Mutating a Minibinder Against a Ribonuclease P Protein

The starting design is a 93-residue helical minibinder that lies against the protein component of ribonuclease P from Candidatus Hepatoplasma crinochetorum. All structures and outcomes described here are computed predictions, and none has been tested by experiment.

Target sequence: MKKIYSLKNKQLFQKVLSEGKKWYSEYFSIFYLPNDETKIGISIPKKHGDAVFRNKQKRQIKNIIGNFQNLNLIKKNFIIIVKKPFYDLSFEKKEQIIINLLNKFI

Starting design: QQEALELLDGAMDAIDAHLEFLGIPEEEFRERKRRAREVFLRQLRRGGYSDPVEVFARALRQAQREAAGEPEPDHERILARAVDLFIEELERQ

Modelled complex:
């Protein structure tokens, strides 16, 4: 995933969680706000695993997002909080689920 | 009842996302989170509840307002204040 799409600003991160719209599924808790640009934060709660595990899951998700066409069309500050059922999926299923999620928010 | 537990998990997810994003050790908030869950579950047993995702969001906005005059905000302190306000509000209900 290109760095221009990473949500890194702490104040913005907190604003999305405090003011954003919410969407929940079996695999994600999603918080989002409209924006002129696309910014994506990926959160893997520390209680789900150690740093090695969490970094591996983040890399998989970032790789899938990085290959998504039209990421710029989402136009939201978008926080993806990953739920435990996601981790046990095959890479191919993870890819399909993430692609479907991103398309839902265009 | 299941809807309430999903909303509680959503509020815990929001706190956990902050901890992970800000690099705060899980231990620093473990007791606060346990207390928040306990208070909400007690509220639920009494036959009614407020949406804990919204209660936490309001608490976070209040903590942010309290810190708005500071040139270099302490995000861990703001989060701790937000979780404390969240617990207090759940207790009042």

The binder's first helix runs across the target's Phe13 and Leu17 and along the strand and loop from Ser43 to Lys47. Its third helix rests on the target's Ser18, Glu19, Lys22 and Phe31, while His75, in its fourth helix, meets the target's Lys10 and Gln14. Each round makes a mutation in the working design, the best version so far, and is judged against it.

The first round tries Glu26→Lys in the binder's second helix, where the glutamate only grazes the target's Lys46 and Lys47. In our computational screen, the mutation is predicted to leave binding about the same. The new lysine lies against the target's Lys46, and the binder's Asp13 takes over from Asp16 in a salt bridge with the target's Lys47. Tolerance of a charge reversal suggests that this position is peripheral. The starting design remains the working design.

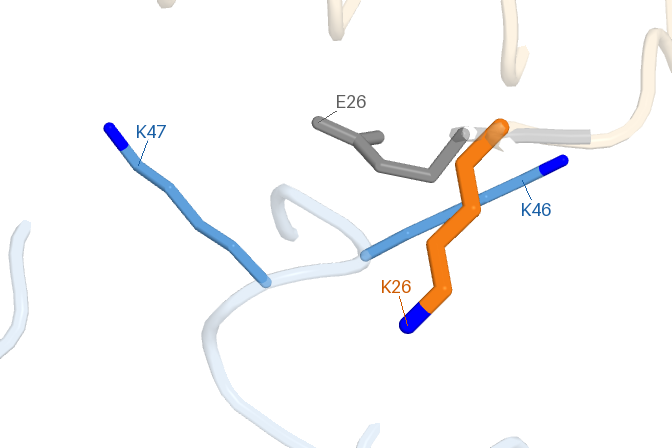
Glu26→Lys near the target's Lys46 and Lys47, with the old side chain in gray, the new one in orange and target residues in blue. Each close-up shows one of several predicted models, with close polar atoms joined by dashes; the text goes by what most predictions agree on, which may be fewer bonds.

Round two tests Glu20→His in the first helix. The glutamate hydrogen-bonds to the target's Ser43, packs against Ile44 and Lys46, and forms a salt bridge with Lys58. The predicted change in binding is a large decrease. No reliable pose emerges for the mutant, so its contacts cannot be read. A short, rigid ring may fit poorly where a flexible side chain reached polar partners. Glu20 stays.

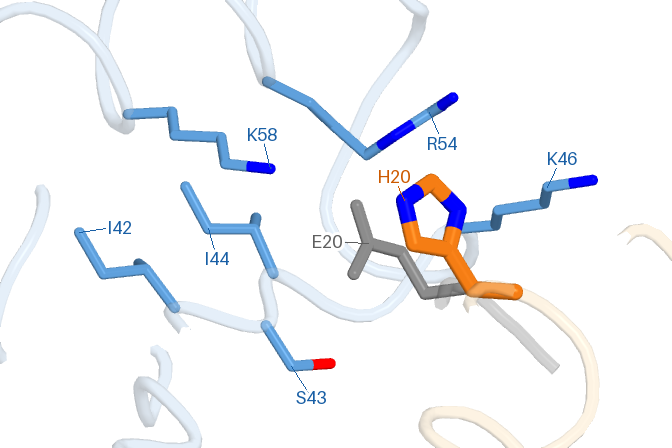
Glu20→His among the target's Ser43, Ile44, Lys46 and Lys58.

Round three makes Arg45→Glu in the second helix, at a residue with no lasting contact with the target. Checked in silico, it looks like an improvement in binding. The glutamate makes no lasting contact either, so the interface offers no direct explanation. One possibility is that a more negative binder suits this lysine-rich target at long range. Glu45 enters the working design.

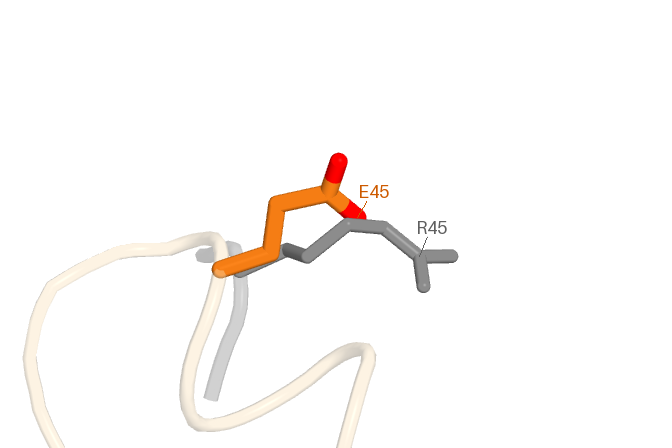
Arg45→Glu, with no target residue close enough to be drawn.

Round four tries Phe21→Leu in the first helix, where the aromatic ring packs against the target's Lys8, Asn9, Lys10 and Phe13. The screen predicts much weaker binding. Leucine still touches Lys10 and Phe13 but no longer reaches Lys8 or Asn9. Nearby, the binder's His18 loses its packing on the target's Phe13, and Glu20 its packing on Ile44 and Lys46. Hydrophobicity alone seems insufficient here: the broad ring probably fills the site and steadies its neighbors. Phe21 is retained.

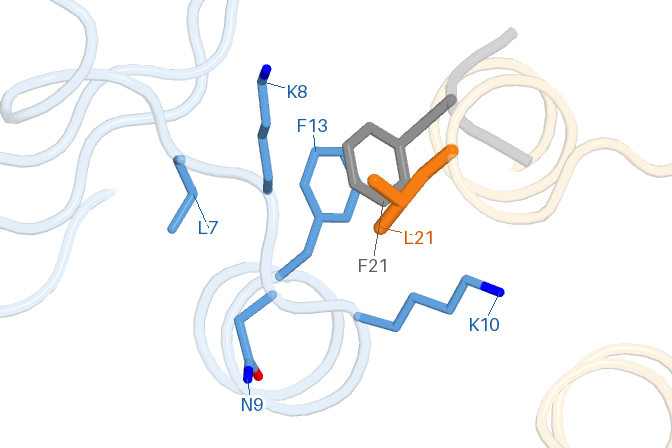
Phe21→Leu beside the target's Leu7, Lys8, Asn9, Lys10 and Phe13.

Round five tests Ala14→Val, also in the first helix. The alanine's methyl group only brushes the target's Leu17, Phe31 and Ile81. The computed effect on binding is an increase. Valine packs against Leu17 and Phe31, and the binder's His75 draws closer to the target's Gln14. The binder's Asp13 trades the target's Ser29 and Ile81 for a salt bridge with Lys47. The likely source of the gain is that a slightly larger nonpolar side chain fills space that alanine left open. Val14 is carried forward.

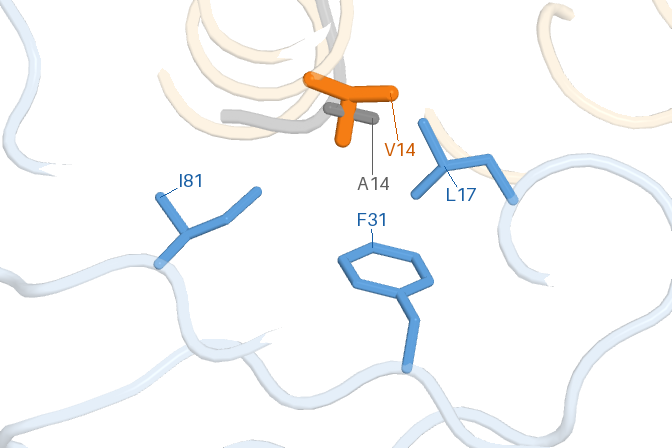
Ala14→Val facing the target's Leu17, Phe31 and Ile81.

Round six returns to the binder's position 20 with Glu20→Arg. In the working design, the glutamate holds its hydrogen bond to the target's Ser43 and its salt bridge with Lys58. In silico, the exchange looks roughly neutral for binding. Arginine hydrogen-bonds to the backbone of the target's Ile44, although it brings its positive charge close to Arg54 and Lys58. Negative charge therefore appears dispensable. Taken with the histidine result, this suggests that the position needs a flexible side chain able to find a polar partner. The working design keeps Glu20.

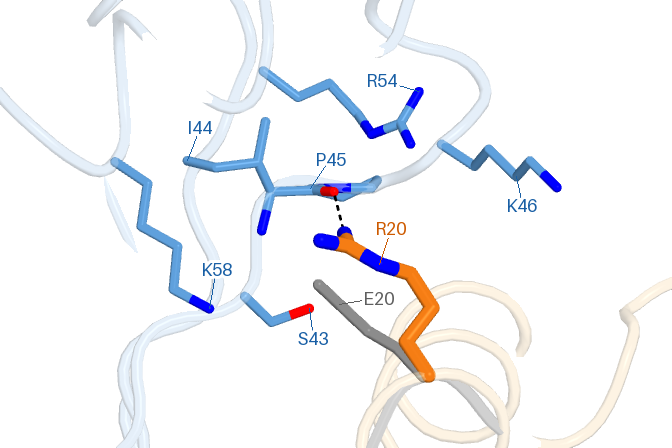
Glu20→Arg near the target's Ser43, Ile44, Arg54 and Lys58.

Round seven makes Leu22→Tyr at the end of the first helix, where the leucine rests on the target's Lys10. Our screen predicts that this weakens binding. Tyrosine keeps the packing and adds hydrogen bonds to the Lys10 backbone and to Gln14. However, the binder's Phe21 loses the target's Lys8, His18 stops packing on the target's Gln14, and Asp13 leaves its salt bridge with Lys47. The larger ring may gain its own contacts by displacing more useful ones. Leu22 remains.

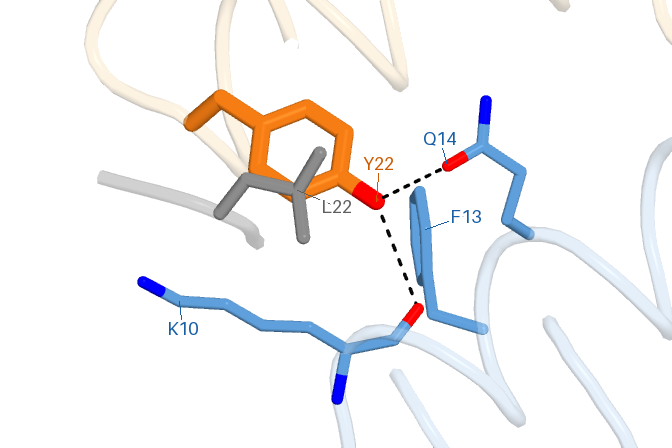
Leu22→Tyr beside the target's Lys10, Phe13 and Gln14.

Round eight tries Asp13→Glu in the first helix, lengthening the side chain that pairs with the target's Lys47. The predicted change in binding is negligible. Glutamate instead hydrogen-bonds to the target's Ser29 and packs on Ile81, while the binder's Asp16 picks up the salt bridge with Lys47. Other small gains and losses accompany the shift, and the two arrangements seem about equivalent. The mutation is not kept.

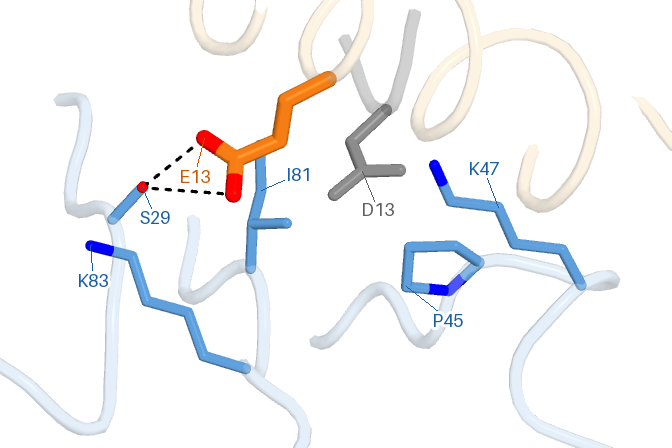
Asp13→Glu among the target's Ser29, Lys47 and Ile81.

Round nine tests His18→Val in the first helix. The histidine packs against the target's Phe13, Gln14 and Leu17 and hydrogen-bonds to Gln14. Modelled, the mutation looks like a setback for binding. Valine retains only the packing on Gln14. The binder's Leu60 also loses the target's Leu17, and His75 loosens its hold on Gln14. A short, branched side chain probably cannot span this patch, and valine has no polar group to supply the hydrogen bond. The working design is unchanged.

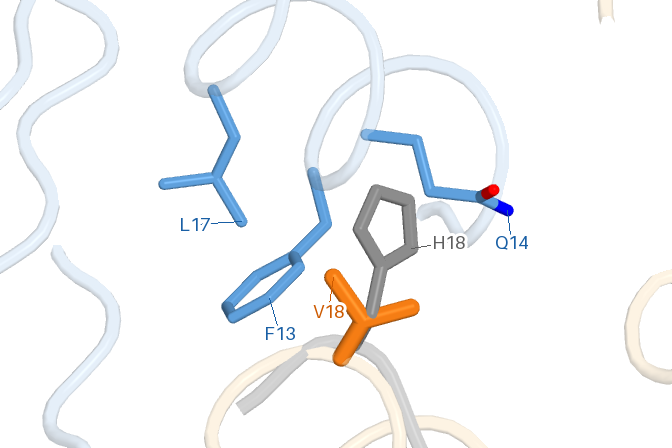
His18→Val against the target's Phe13, Gln14 and Leu17.

Round ten makes Glu54→Asp in the third helix, where the glutamate forms a salt bridge with the target's Lys22. The screen predicts essentially unchanged binding. Aspartate preserves the bridge and the binder's Asp51 joins it, while Val53 stops packing on that lysine. A flexible lysine can presumably meet an acid of either length. Glu54 stays.

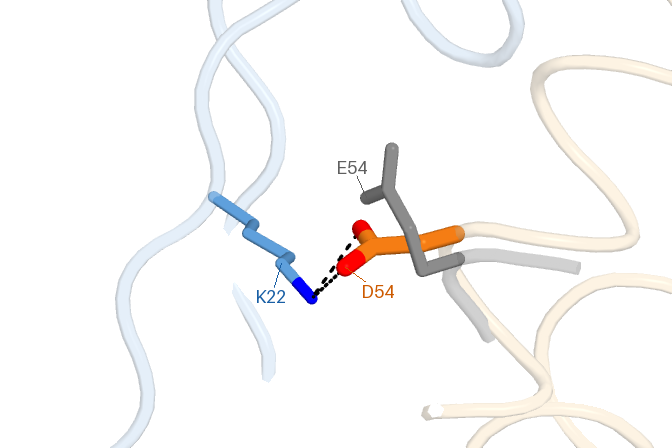
Glu54→Asp opposite the target's Lys22.

Round eleven tries Arg61→Lys, further along the third helix. The arginine hydrogen-bonds to the backbone of the target's Ser18 and packs against Ser18 and Glu19. The computed difference in binding is minimal. Lysine keeps only the Glu19 contact, but the binder's Leu60 and Gln64 settle against the target's Gln14, and Glu26 against Lys46. These gains may offset the lost hydrogen bond. Arg61 is retained.

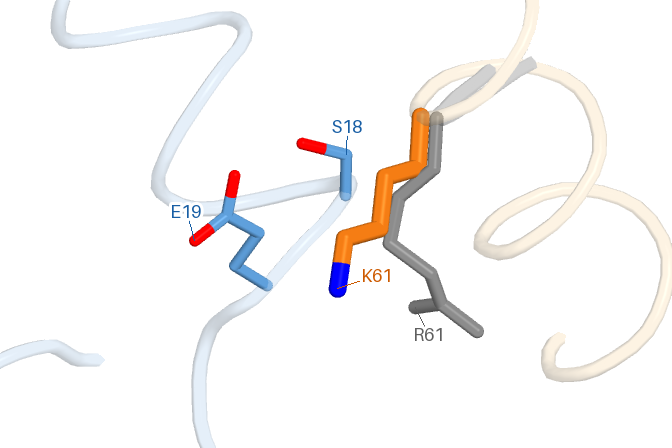
Arg61→Lys beside the target's Ser18 and Glu19.

Round twelve tests Glu26→Asp, replacing a side chain that now only skims the target's Lys46. Checked in silico, it appears to make little difference to binding. Aspartate packs against Lys46, much as lysine did at this position. With glutamate, aspartate and lysine performing alike, the contact probably contributes little. The working design keeps Glu26.

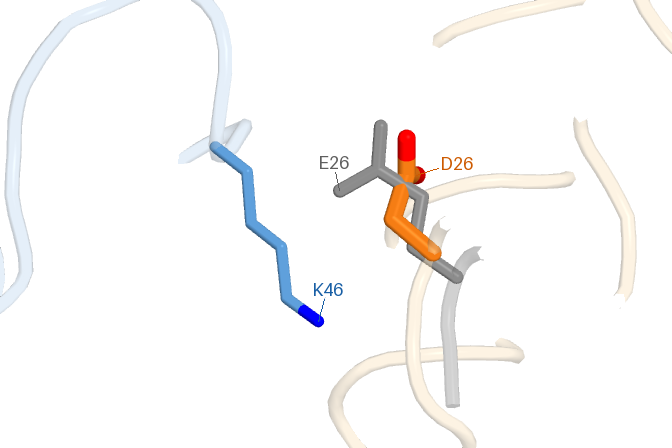
Glu26→Asp next to the target's Lys46.

Round thirteen makes His18→Gln. As before, the histidine lies on the target's Phe13, Gln14 and Leu17, with a hydrogen bond to Gln14. In our screen, the mutation is predicted to strengthen binding. Glutamine keeps the hydrogen bond and the packing on Phe13 and Leu17, the very interactions that valine lost. The binder's His75 gives up some contact with the target's Gln14, so added contacts do not explain the gain. A flexible amide may simply make the same interactions with less strain than a ring. Gln18 joins the working design.

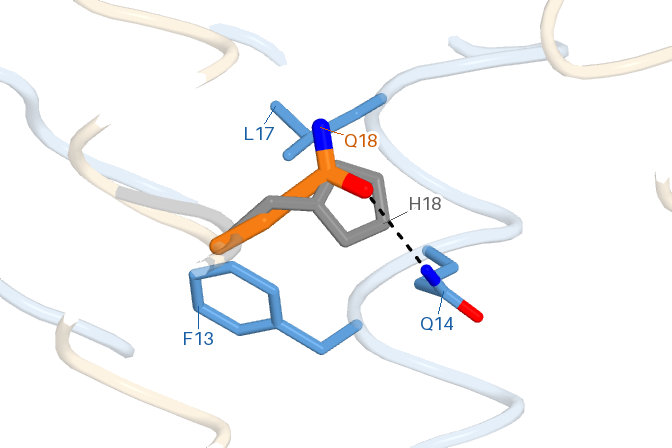
His18→Gln against the target's Phe13, Gln14 and Leu17.

Round fourteen tries Ala17→Asp in the first helix, where the alanine packs on the target's Phe13. The predicted change in binding is a steep decrease. Aspartate still touches Phe13 and forms a hydrogen bond to the target's Ser43, but the binder's Glu20 loses its own bond to that serine. The likely cost is that of burying a charge beside an aromatic ring, in return for a hydrogen bond that merely replaces another. Ala17 remains.

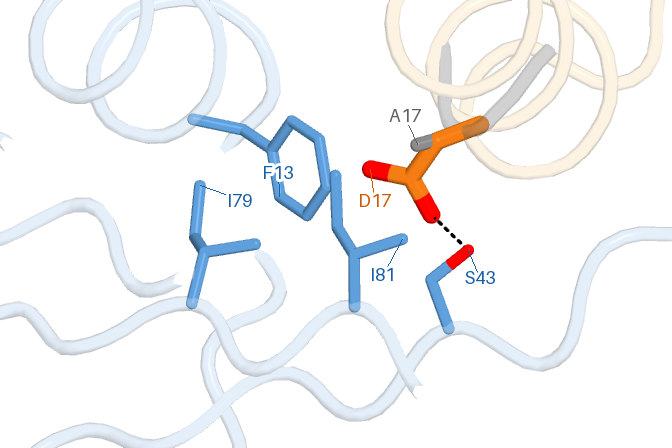
Ala17→Asp among the target's Phe13, Ser43, Ile79 and Ile81.

Round fifteen tests His75→Asp in the fourth helix. The histidine packs against the target's Lys10 and Gln11 and hydrogen-bonds to Gln14. In silico, the mutation looks like a major loss of binding. Aspartate makes a salt bridge with Lys10 but gives up the packing and the hydrogen bond. The binder's Gln18 also loses the target's Phe13, and Asp9 its salt bridge with Lys47. An exposed ion pair seems a poor substitute for a ring that fits the surface. His75 stays.

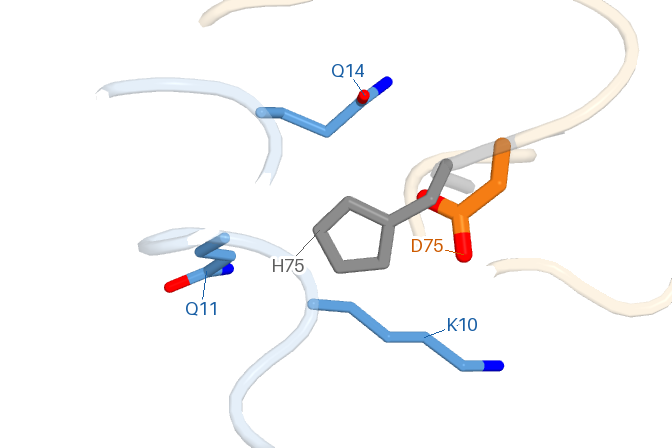
His75→Asp near the target's Lys10, Gln11 and Gln14.

Round sixteen makes Asp13→Asn, removing the charge from the binder's salt bridge with the target's Lys47. The screen predicts about the same binding. Asparagine hydrogen-bonds to Lys47 and packs on the target's Pro45. Since glutamate is also tolerated, this position seems to accept various polar side chains, charged or not. The mutation is not adopted.

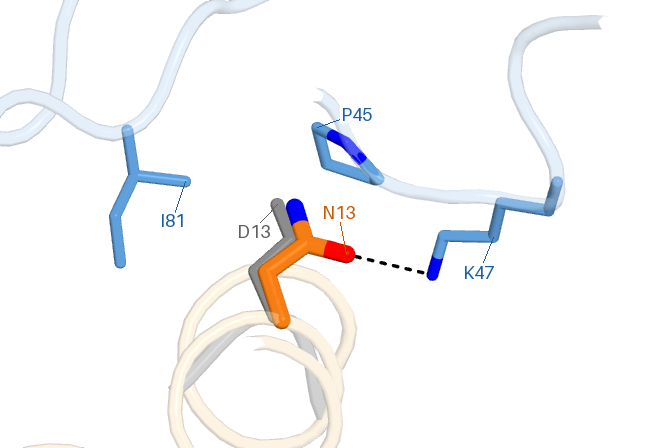
Asp13→Asn beside the target's Pro45, Lys47 and Ile81.

The best design overall carries Ala14→Val, His18→Gln and Arg45→Glu. It is predicted to bind much better than the starting design, and its interface is modelled with confidence.

Final design: QQEALELLDGAMDVIDAQLEFLGIPEEEFRERKRRAREVFLRQLERGGYSDPVEVFARALRQAQREAAGEPEPDHERILARAVDLFIEELERQ

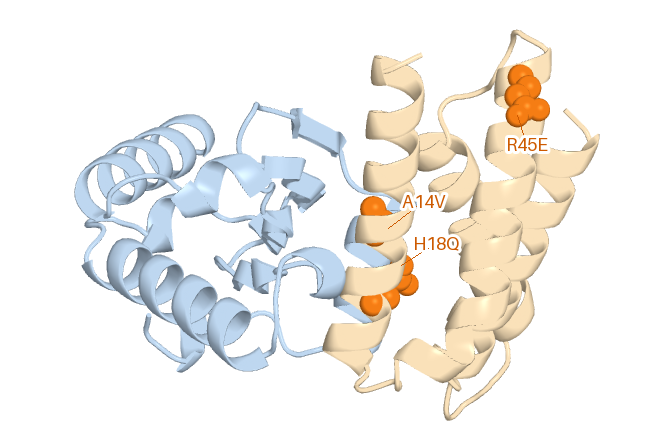
The final complex, with the target in pale blue, the binder in pale orange and the side chains that differ from the start as orange spheres.

For this target, the predictions favor a close fit around its Phe13, Gln14 and Leu17, supplied mainly by the binder's first helix. Binder position 14 does best with a modest hydrophobic side chain, valine, reaching the target's Leu17 and Phe31. Position 17 prefers small, uncharged alanine to aspartate. Position 18 needs both reach and a hydrogen-bonding group, with glutamine the best tried. Position 21 calls for an aromatic ring against the target's Phe13 and the stretch from Leu7 to Lys10, and position 75 favors histidine across the target's Lys10, Gln11 and Gln14.

Around this center the predictions are more permissive. Binder position 20 accepts a flexible glutamate or arginine, though not histidine, and positions 13, 26, 54 and 61 tolerate the polar substitutions tried. Glutamate is favored over arginine at position 45, away from the interface. The changes to avoid are shrinking the side chains at 18 and 21, enlarging Leu22 to tyrosine, and placing aspartate at 17 or 75. Even on this lysine-rich surface, a new salt bridge or hydrogen bond is not predicted to help when it comes at the expense of fit.